User: The target is the putative regulatory protein MalR from Bacteroidota: MNPRKENSTNHINELYWKDRCGIAFTLATIGGRWKINILSYLLNEGKLRYSELRKRLVGISERMLIAKLKELEHDKLINRIVYQQVPPKVEYELTELGRSLEEILNLMDRWGEDNLPESML

The starting design is an 88-residue minibinder: DEFTDEEMDAIASLEEDDDDEPDENFPAQVALVAKAGLSEAELAGFLAFVEDMLADRLAAGYISPSTFAGERNWFRRLFAELREKARQ

In silico complex, binder last:
């Protein structure tokens, strides 16, 4: 049996889906408010604690940040790391899947730097 | 502010008005999706797909009804702007 040929059909469908349907999946997964910012900070700065993320994300409510972190964790883009110490320490980091977004996140960051009006800074 | 899983679940379920939060990513996301050159029919299908995913998140209990409504309205606004660009 050749599992590669059966998986090749799935691979072709996956590539087609990413080419046409993947935009919607990507938007539902990382789009909207705050998720891109969270992912970008974790990409560029590595592991961060909740309070460090909150400080960087000026204007975010606690409820919204927690909701976004739960969504990102559910979608397997970040890990929540609990260190067993006193007092307890919790950090967030990108998964390998989350890091695969690097080129997209970098492109959006460059577009923003090139086009963001100064009044929005 | 280290939260347990149970505390995070409880806080994420609260009803809250998020209307005055910044929306700095909206223009970048419009620009990104506009590059795909999607037809109006494709945009309508993708909006429906996104709304189904949001409904699944609500049903699974990890977003609140107010978060669901806010996210849905955000994506509806995004796709409305993209539909206008597609008509031009």
């Amino acid at each position: 049996m050749n599992p590669r040929k059966e998986n090749s059909t799935n691979h072709i469908n996956e590539l087609y889906w990413k080419d046409r349907c993947g935009i919607a999946f990507t938007l539902a997964t990382i789009g909207g408010r705050w998720k891109i910012n969270i992912l970008s900070y974790l990409l560029n700065e590595g592991k961060l604690r909740y309070s460090e993320l909150r400080k960087r994300l000026v204007g975010i409510s606690e409820r919204m940040l927690i909701a976004k972190l739960k969504e990102l964790e559910h979608d397997k883009l970040i890990n929540r790391i609990v260190y067993q110490q006193v007092p307890p320490k919790v950090e967030y980091e990108l998964t390998e899947l989350g890091r695969s977004l690097e080129e997209i996140l970098n492109l959006m960051d460059r577009w923003g730097e090139d086009n963001l009006p100064e009044s929005m800074l | 502010d280290e939260f347990t899983d149970e505390e995070m679940d409880a806080i994420a379920s609260l009803e809250e008005d998020d209307d005055d939060e910044p929306d700095e990513n909206f223009p970048a996301q419009v620009a990104l999706v506009a590059k795909a050159g999607l037809s109006e029919a494709e945009l309508a299908g993708f909006l429906a797909f996104v709304e189904d995913m949001l409904a699944d998140r609500l049903a699974a209990g990890y977003i609140s009804p107010s978060t669901f409504a806010g996210e849905r309205n955000w994506f509806r606004r995004l796709f409305a702007e993209l539909r206008e660009k597609a008509r031009q």

How does it sit?

Reply: Binder helices 2, 3 and 4 surround a largely hydrophobic patch formed by target A24, F25, L27, A28, M108 and W111. Helix 1 and the N-terminal loop lie against target Y50, I66 and R80, and an acidic loop passes target R33 and R63. All structures and binding outcomes here are computed predictions, not measurements.

User: The first candidate is D5E/L14E/F46H. D5 pairs with target R80, L14 rests on target R63, and F46 on target A24. Is the binder predicted to become less effective?

Reply: No, far more effective, and this becomes the running best. E5 and E14 only graze their partners, while H46 lies against target R20, I23 and A24 and hydrogen-bonds to the R20 backbone. A ring that also offers a polar contact may suit this spot, though no substitution is isolated.

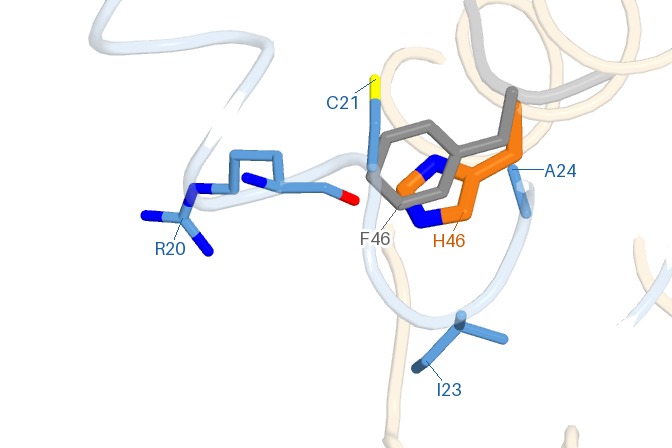
F46H beside target R20, C21, I23 and A24, with the old side chain gray, the new one orange and target residues blue. The close-ups each come from a single predicted structure, whose polar contacts are dashed; a bond that most other predictions lack is treated as absent in the text.

User: In T4R/E16Y/E21D, T4 skims target R80, E16 pairs with target R63, and E21 hydrogen-bonds to target S61. Does the variant lose predicted affinity?

Reply: Yes. The pose shifts, R4 finds no stable partner, Y16 forfeits the salt bridge, and D21 moves to target R33 and W34. Binder F3 also leaves target Y50 and I66. Lost charge pairing and a loosened N-terminus could both contribute.

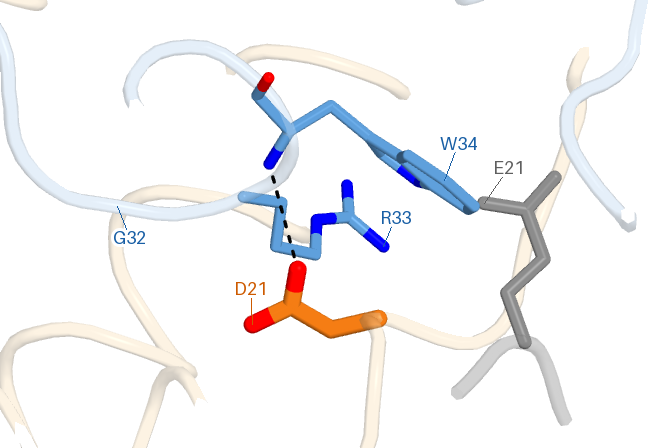
E21D near target G32, R33 and W34, with the earlier binder superimposed on the new pose.

User: E14K/D19E changes loop residues that brush target R63 and R33, respectively. How does it compare with the running best?

Reply: It is predicted to bind comparably. Both contacts stay marginal, which probably explains why even a charge reversal is tolerated.

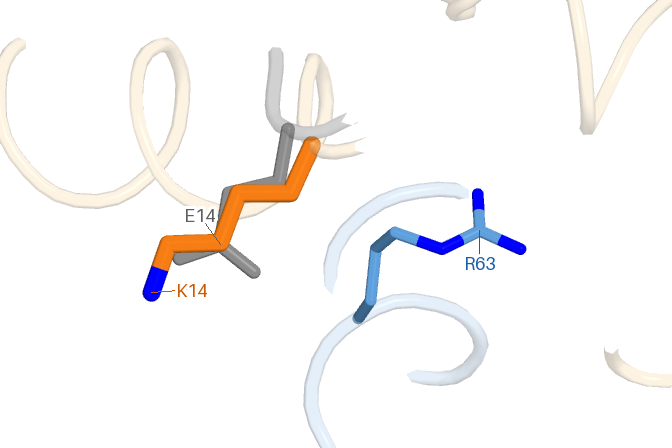
E14K beside target R63.

User: A28V alters a helix 2 alanine resting on target W111. Is modelled binding stronger or weaker?

Reply: Stronger, so A28V is carried forward. Valine keeps target W111 and also reaches M108, plausibly filling hydrophobic space that alanine leaves empty. The gain comes despite binder E21 losing its hydrogen bonds to target S61.

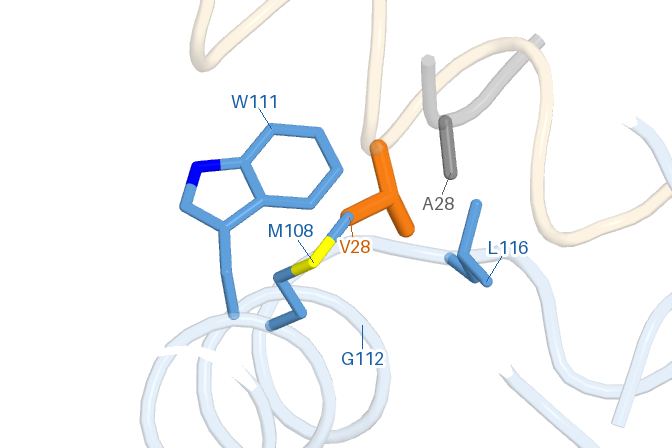
A28V among target M108, W111, G112 and L116.

User: Consider P27D/F49Y/W74F. P27 touches target L116 and M120, F49 target C21, A24 and F25, and W74 target G32 and R33. Does this make the binder less effective?

Reply: Yes, in the prediction. F74 keeps the same partners and Y49 sits on target W17 and A24, but D27 only grazes target W111. Replacing proline with a charge beside hydrophobic side chains is a plausible cost, though not an isolated one.

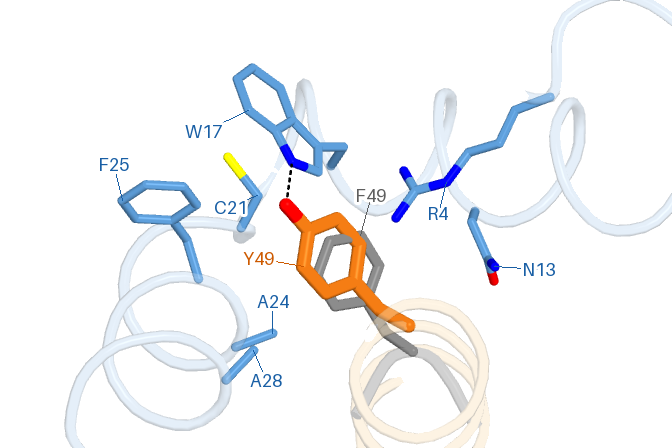
F49Y with target R4, N13, W17, C21, A24, F25 and A28.

User: Binder E71, in helix 4, pairs with target K68 but lies near the target's own E71. Does E71F lose affinity?

Reply: Yes, the predicted loss is large, and no reliable pose emerges. The salt bridge may matter more than the nearby repulsion, or a bulky ring may fit poorly between charged residues.

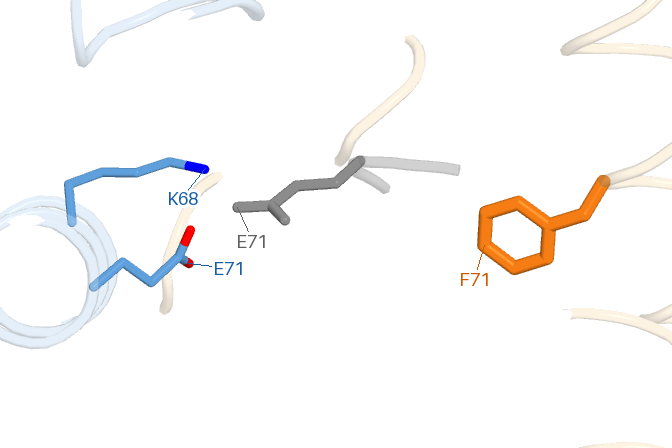
E71F near target K68 and E71, with the variant superimposed on the earlier pose.

User: D23 lies in the acidic loop against target R33. How does D23E compare with the running best?

Reply: It is predicted to bind far worse, with no dependable placement. The charge is unchanged, so the loop may need the shorter side chain, but the contacts do not explain so large a drop.

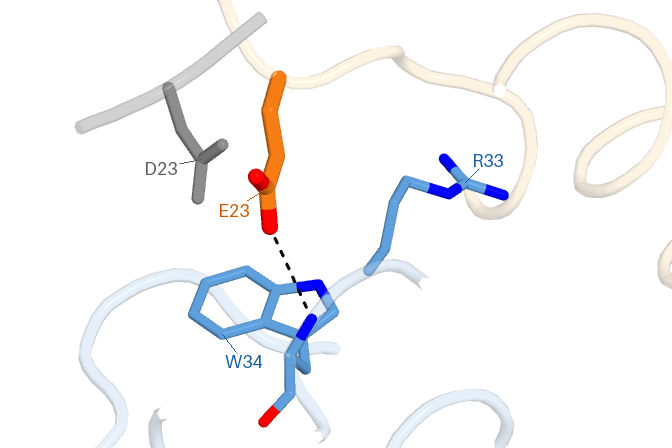
D23E near target R33 and W34.

User: In E24D/V28L/E71I, E24 hydrogen-bonds to target N37, V28 touches target M108 and W111, and binder E71 pairs with target K68. Stronger or weaker?

Reply: Much weaker by prediction, and the pose is uncertain. Once more a hydrophobic residue replaces the acid facing target K68. That might suffice, so D24 and L28 cannot be judged separately.

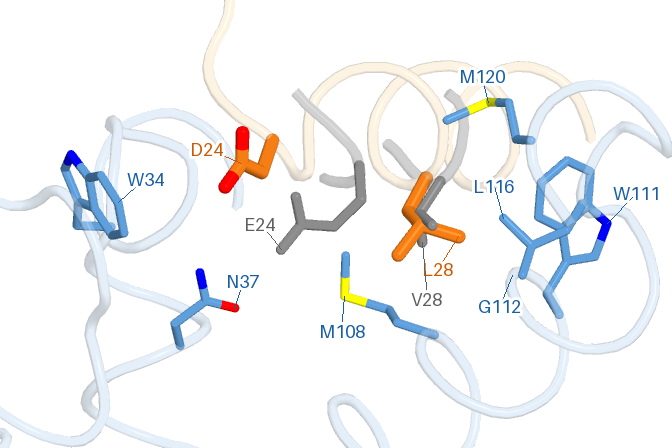
V28L and E24D with target W34, N37, M108, W111, G112, L116 and M120.

User: For Q29L/Y62I, Q29 touches target G31 and I36 and hydrogen-bonds to the G32 backbone. Y62 touches target E71 and hydrogen-bonds to target H74. Is the binder rendered less effective?

Reply: No, it is modelled as more effective and becomes the running best. L29 nestles against target L27, I36 and M108, while I62 keeps both neighbors without the hydrogen bond. Leucine seems suited to those nonpolar surroundings, although either substitution could supply the gain.

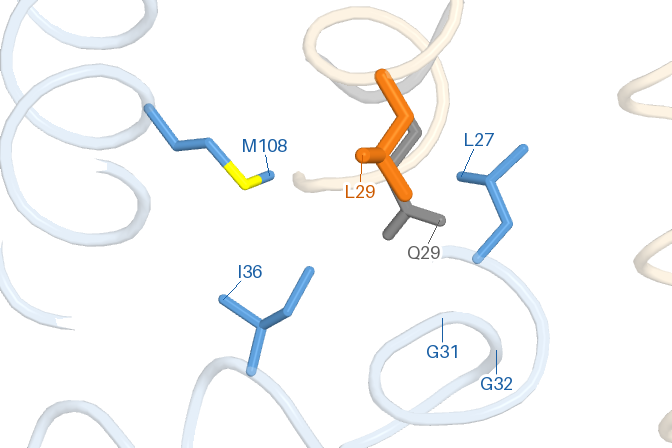
Q29L among target L27, G31, G32, I36 and M108.

User: M53, in helix 3, lies on target F25 and A28. Does M53R lose affinity?

Reply: No, predicted affinity is preserved, and the running best stays. Arginine touches the same residues, presumably using its aliphatic stem in place of methionine.

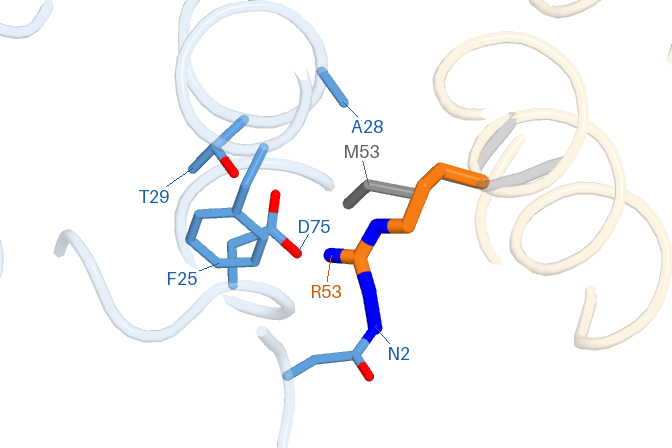
M53R with target N2, F25, A28, T29 and D75.

User: E2 pairs with target R49 and leans on target K89 and V90. How does E2D compare?

Reply: Computed binding is comparable. D2 keeps those contacts and adds a hydrogen bond to the target V90 backbone, to no evident benefit. Either acid seems to serve.

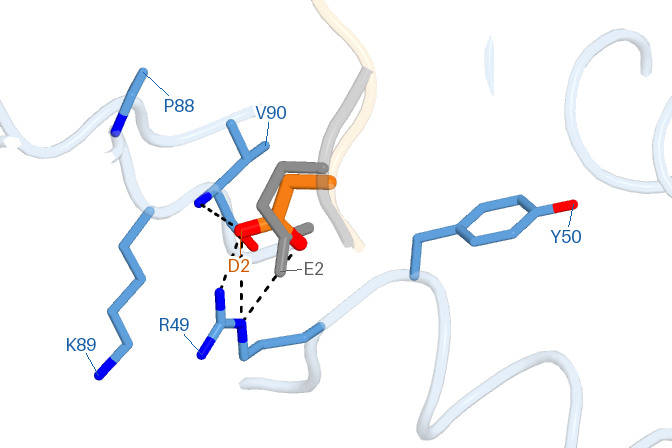
E2D with target R49, Y50, P88, K89 and V90.

User: In A12K/E24W, A12 sits against target K70 and E24 hydrogen-bonds to target N37. Stronger or weaker?

Reply: Weaker, as predicted. K12 has no lasting contact, W24 trades the hydrogen bond for packing on target L116, and binder F3 and M8 lose part of their grip. Lysine facing lysine may push helix 1 away, but W24 could share the blame.

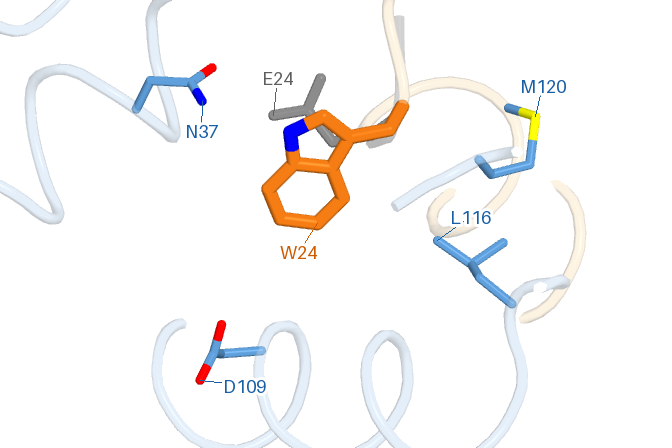
E24W with target N37, D109, L116 and M120.

User: What about F49Y alone, where F49 covers target C21, A24 and F25? Is the binder less effective?

Reply: No, it is expected to be equally effective. The ring still covers target A24 and F25, so the hydroxyl appears tolerated. That points toward P27D or W74F in the earlier combination, though the background differs.

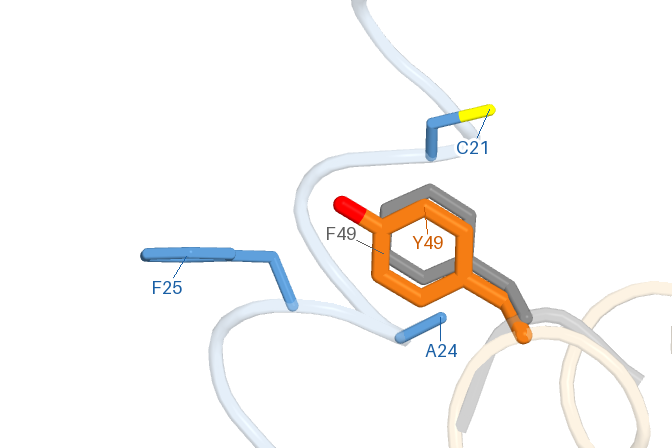
F49Y beside target C21, A24 and F25.

User: In F3L/D18E, F3 touches target Y50, E62 and I66 and makes a backbone hydrogen bond to target R80. D18 pairs with target R63 and touches M64. Is affinity lost?

Reply: No, modelled affinity holds. L3 retains target Y50, I66 and R80, while E18 has no consistent partner. Leucine apparently supplies enough hydrophobic bulk, and the D18 salt bridge looks dispensable.

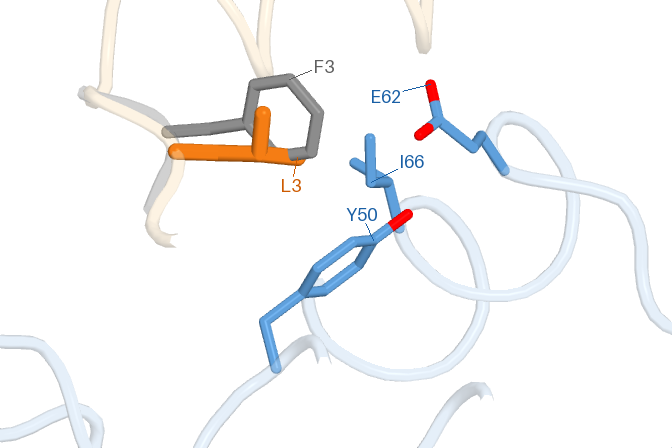
F3L with target Y50, E62 and I66.

User: E2D/F3Y/F49Y changes the residues facing target R49, Y50 and F25, respectively. How does it compare with the running best?

Reply: Predicted binding is much the same. D2 and Y49 behave as they do singly, and Y3 keeps its packing while hydrogen-bonding to target E62. The added polar contacts may merely repay the cost of shedding water.

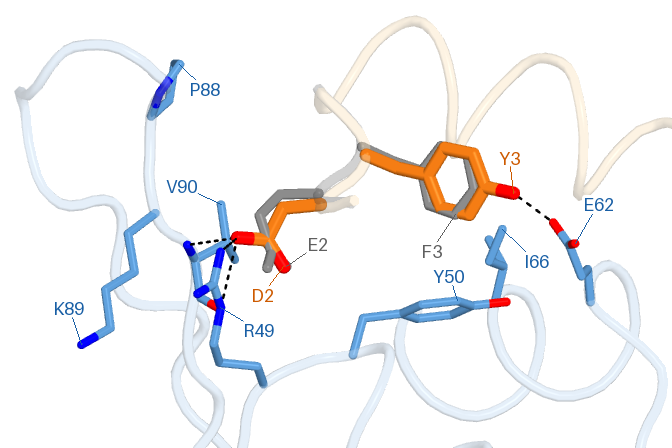
F3Y and E2D with target R49, Y50, E62, I66, P88, K89 and V90.

User: In F3Y/D18E/D20S, F3 lies on target Y50, E62 and I66, D18 pairs with target R63, and D20 has no regular partner. Stronger or weaker?

Reply: Neither; the predictions are about equal. Y3 again bonds to target E62, while E18 and S20 hold no stable contacts. Binder E21 settles against target R33, W34 and G59, suggesting the loop can adapt.

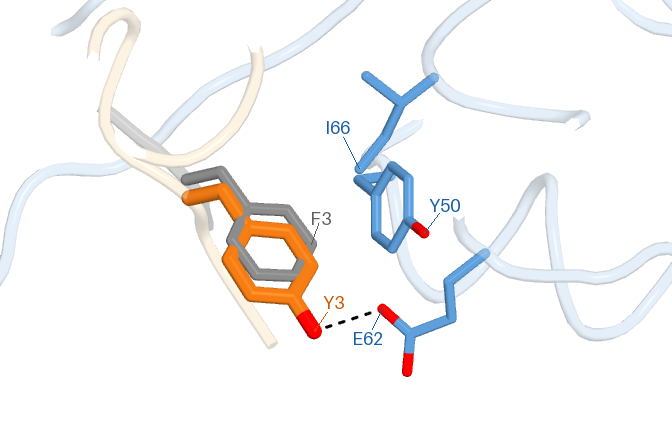
F3Y beside target Y50, E62 and I66.

User: Take D9S/D23H/I63V. D9 pairs with target K70, D23 now only skims target G32, R33 and M120, and I63 touches target E71. Is the binder less effective?

Reply: Yes, according to the prediction. S9 reduces the salt bridge to a hydrogen bond, H23 rests on target M120, and V63 keeps its neighbor. Binder E24 loses target N37 and V28 loses target M108, so lost charge pairing or a rearranged loop could be responsible.

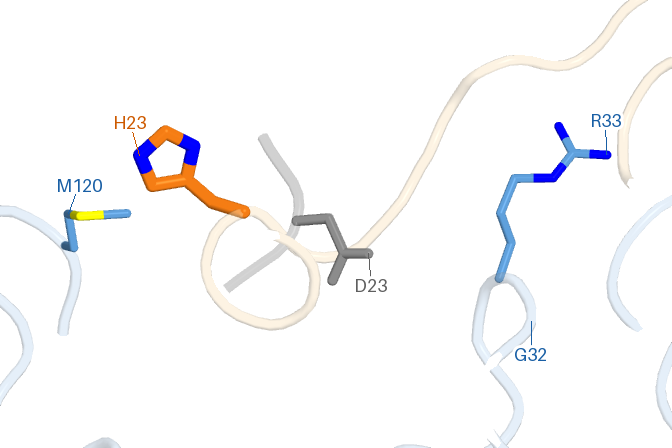
D23H near target G32, R33 and M120.

User: F3A/D23E changes the ring on target Y50, E62 and I66 and the aspartate skimming target R33. Does it lose affinity?

Reply: Yes, predicted affinity falls. A3 gives up that packing, E23 only grazes target M120, and binder E24 again loses target N37. Alanine is probably too small, but D23E scores against the design on its own, so the cause is unresolved.

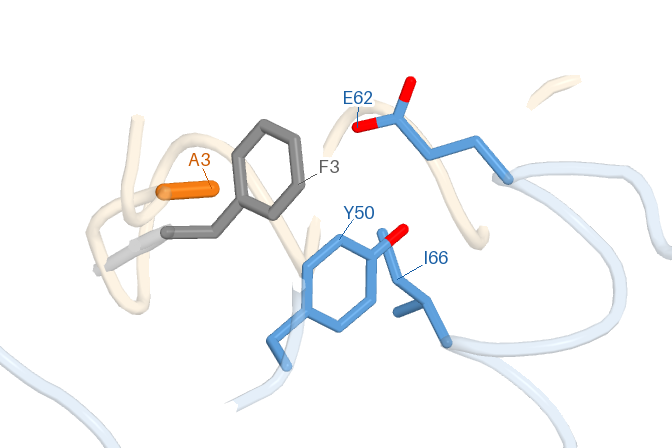
F3A with target Y50, E62 and I66.

User: In E2D/T4V, E2 pairs with target R49 and T4 brushes target R80. How does this compare?

Reply: It is predicted to bind comparably. D2 keeps the salt bridge, V4 meets target P88, and binder E5 pairs with target R80. These additions may be too peripheral to matter.

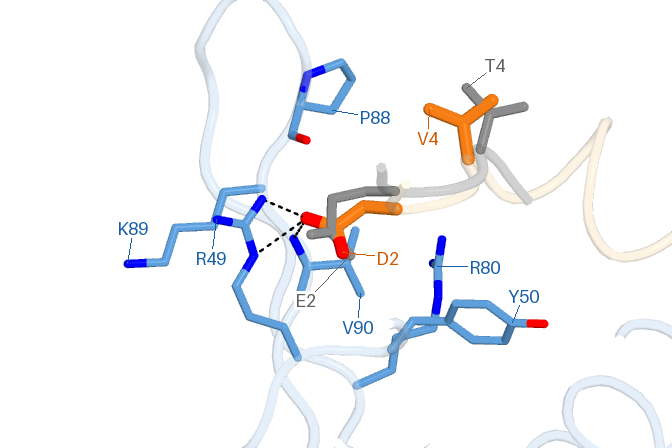
E2D and T4V with target R49, Y50, R80, P88, K89 and V90.

User: Which design is best overall?

Reply: The one carrying D5E/L14E/A28V/Q29L/F46H/Y62I, which is predicted to bind far better than the start, with a confidently modelled interface: DEFTEEEMDAIASEEEDDDDEPDENFPVLVALVAKAGLSEAELAGHLAFVEDMLADRLAAGIISPSTFAGERNWFRRLFAELREKARQ

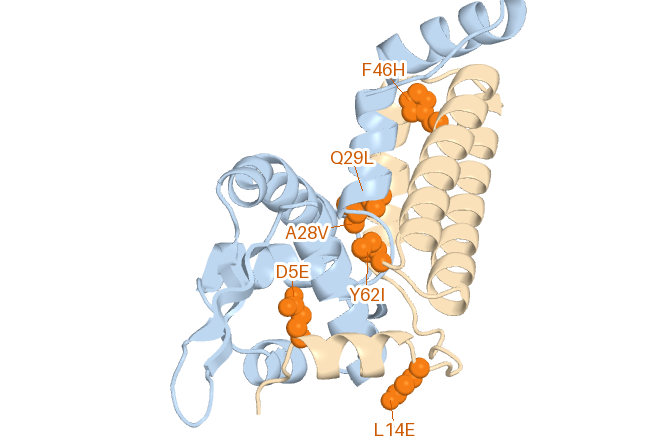
The final complex, with the target pale blue, the binder pale orange and side chains that differ from the start as orange spheres.

User: What does this target want from a binder?

Reply: The predictions favor nonpolar packing on target L27, I36, M108 and W111, with valine at binder position 28 and, less certainly, leucine at 29. Binder L32, V33, F75, L78 and F79 complete that core. The favored design also places H46 by the target R20 backbone and I62 by target H74, though neither is tested alone.

On target F25, binder position 49 accepts phenylalanine or tyrosine, and 53 methionine or arginine. Position 3 accepts phenylalanine, tyrosine or leucine against target Y50 and I66.

Around the core, the predictions favor keeping binder E71 opposite target K68 and aspartate at 23, and more tentatively D9 by target K70, E16 by target R63 and E24 by target N37. They argue against hydrophobic residues at binder position 71 and, from combined substitutions only, against alanine at 3, lysine at 12 and aspartate at 27.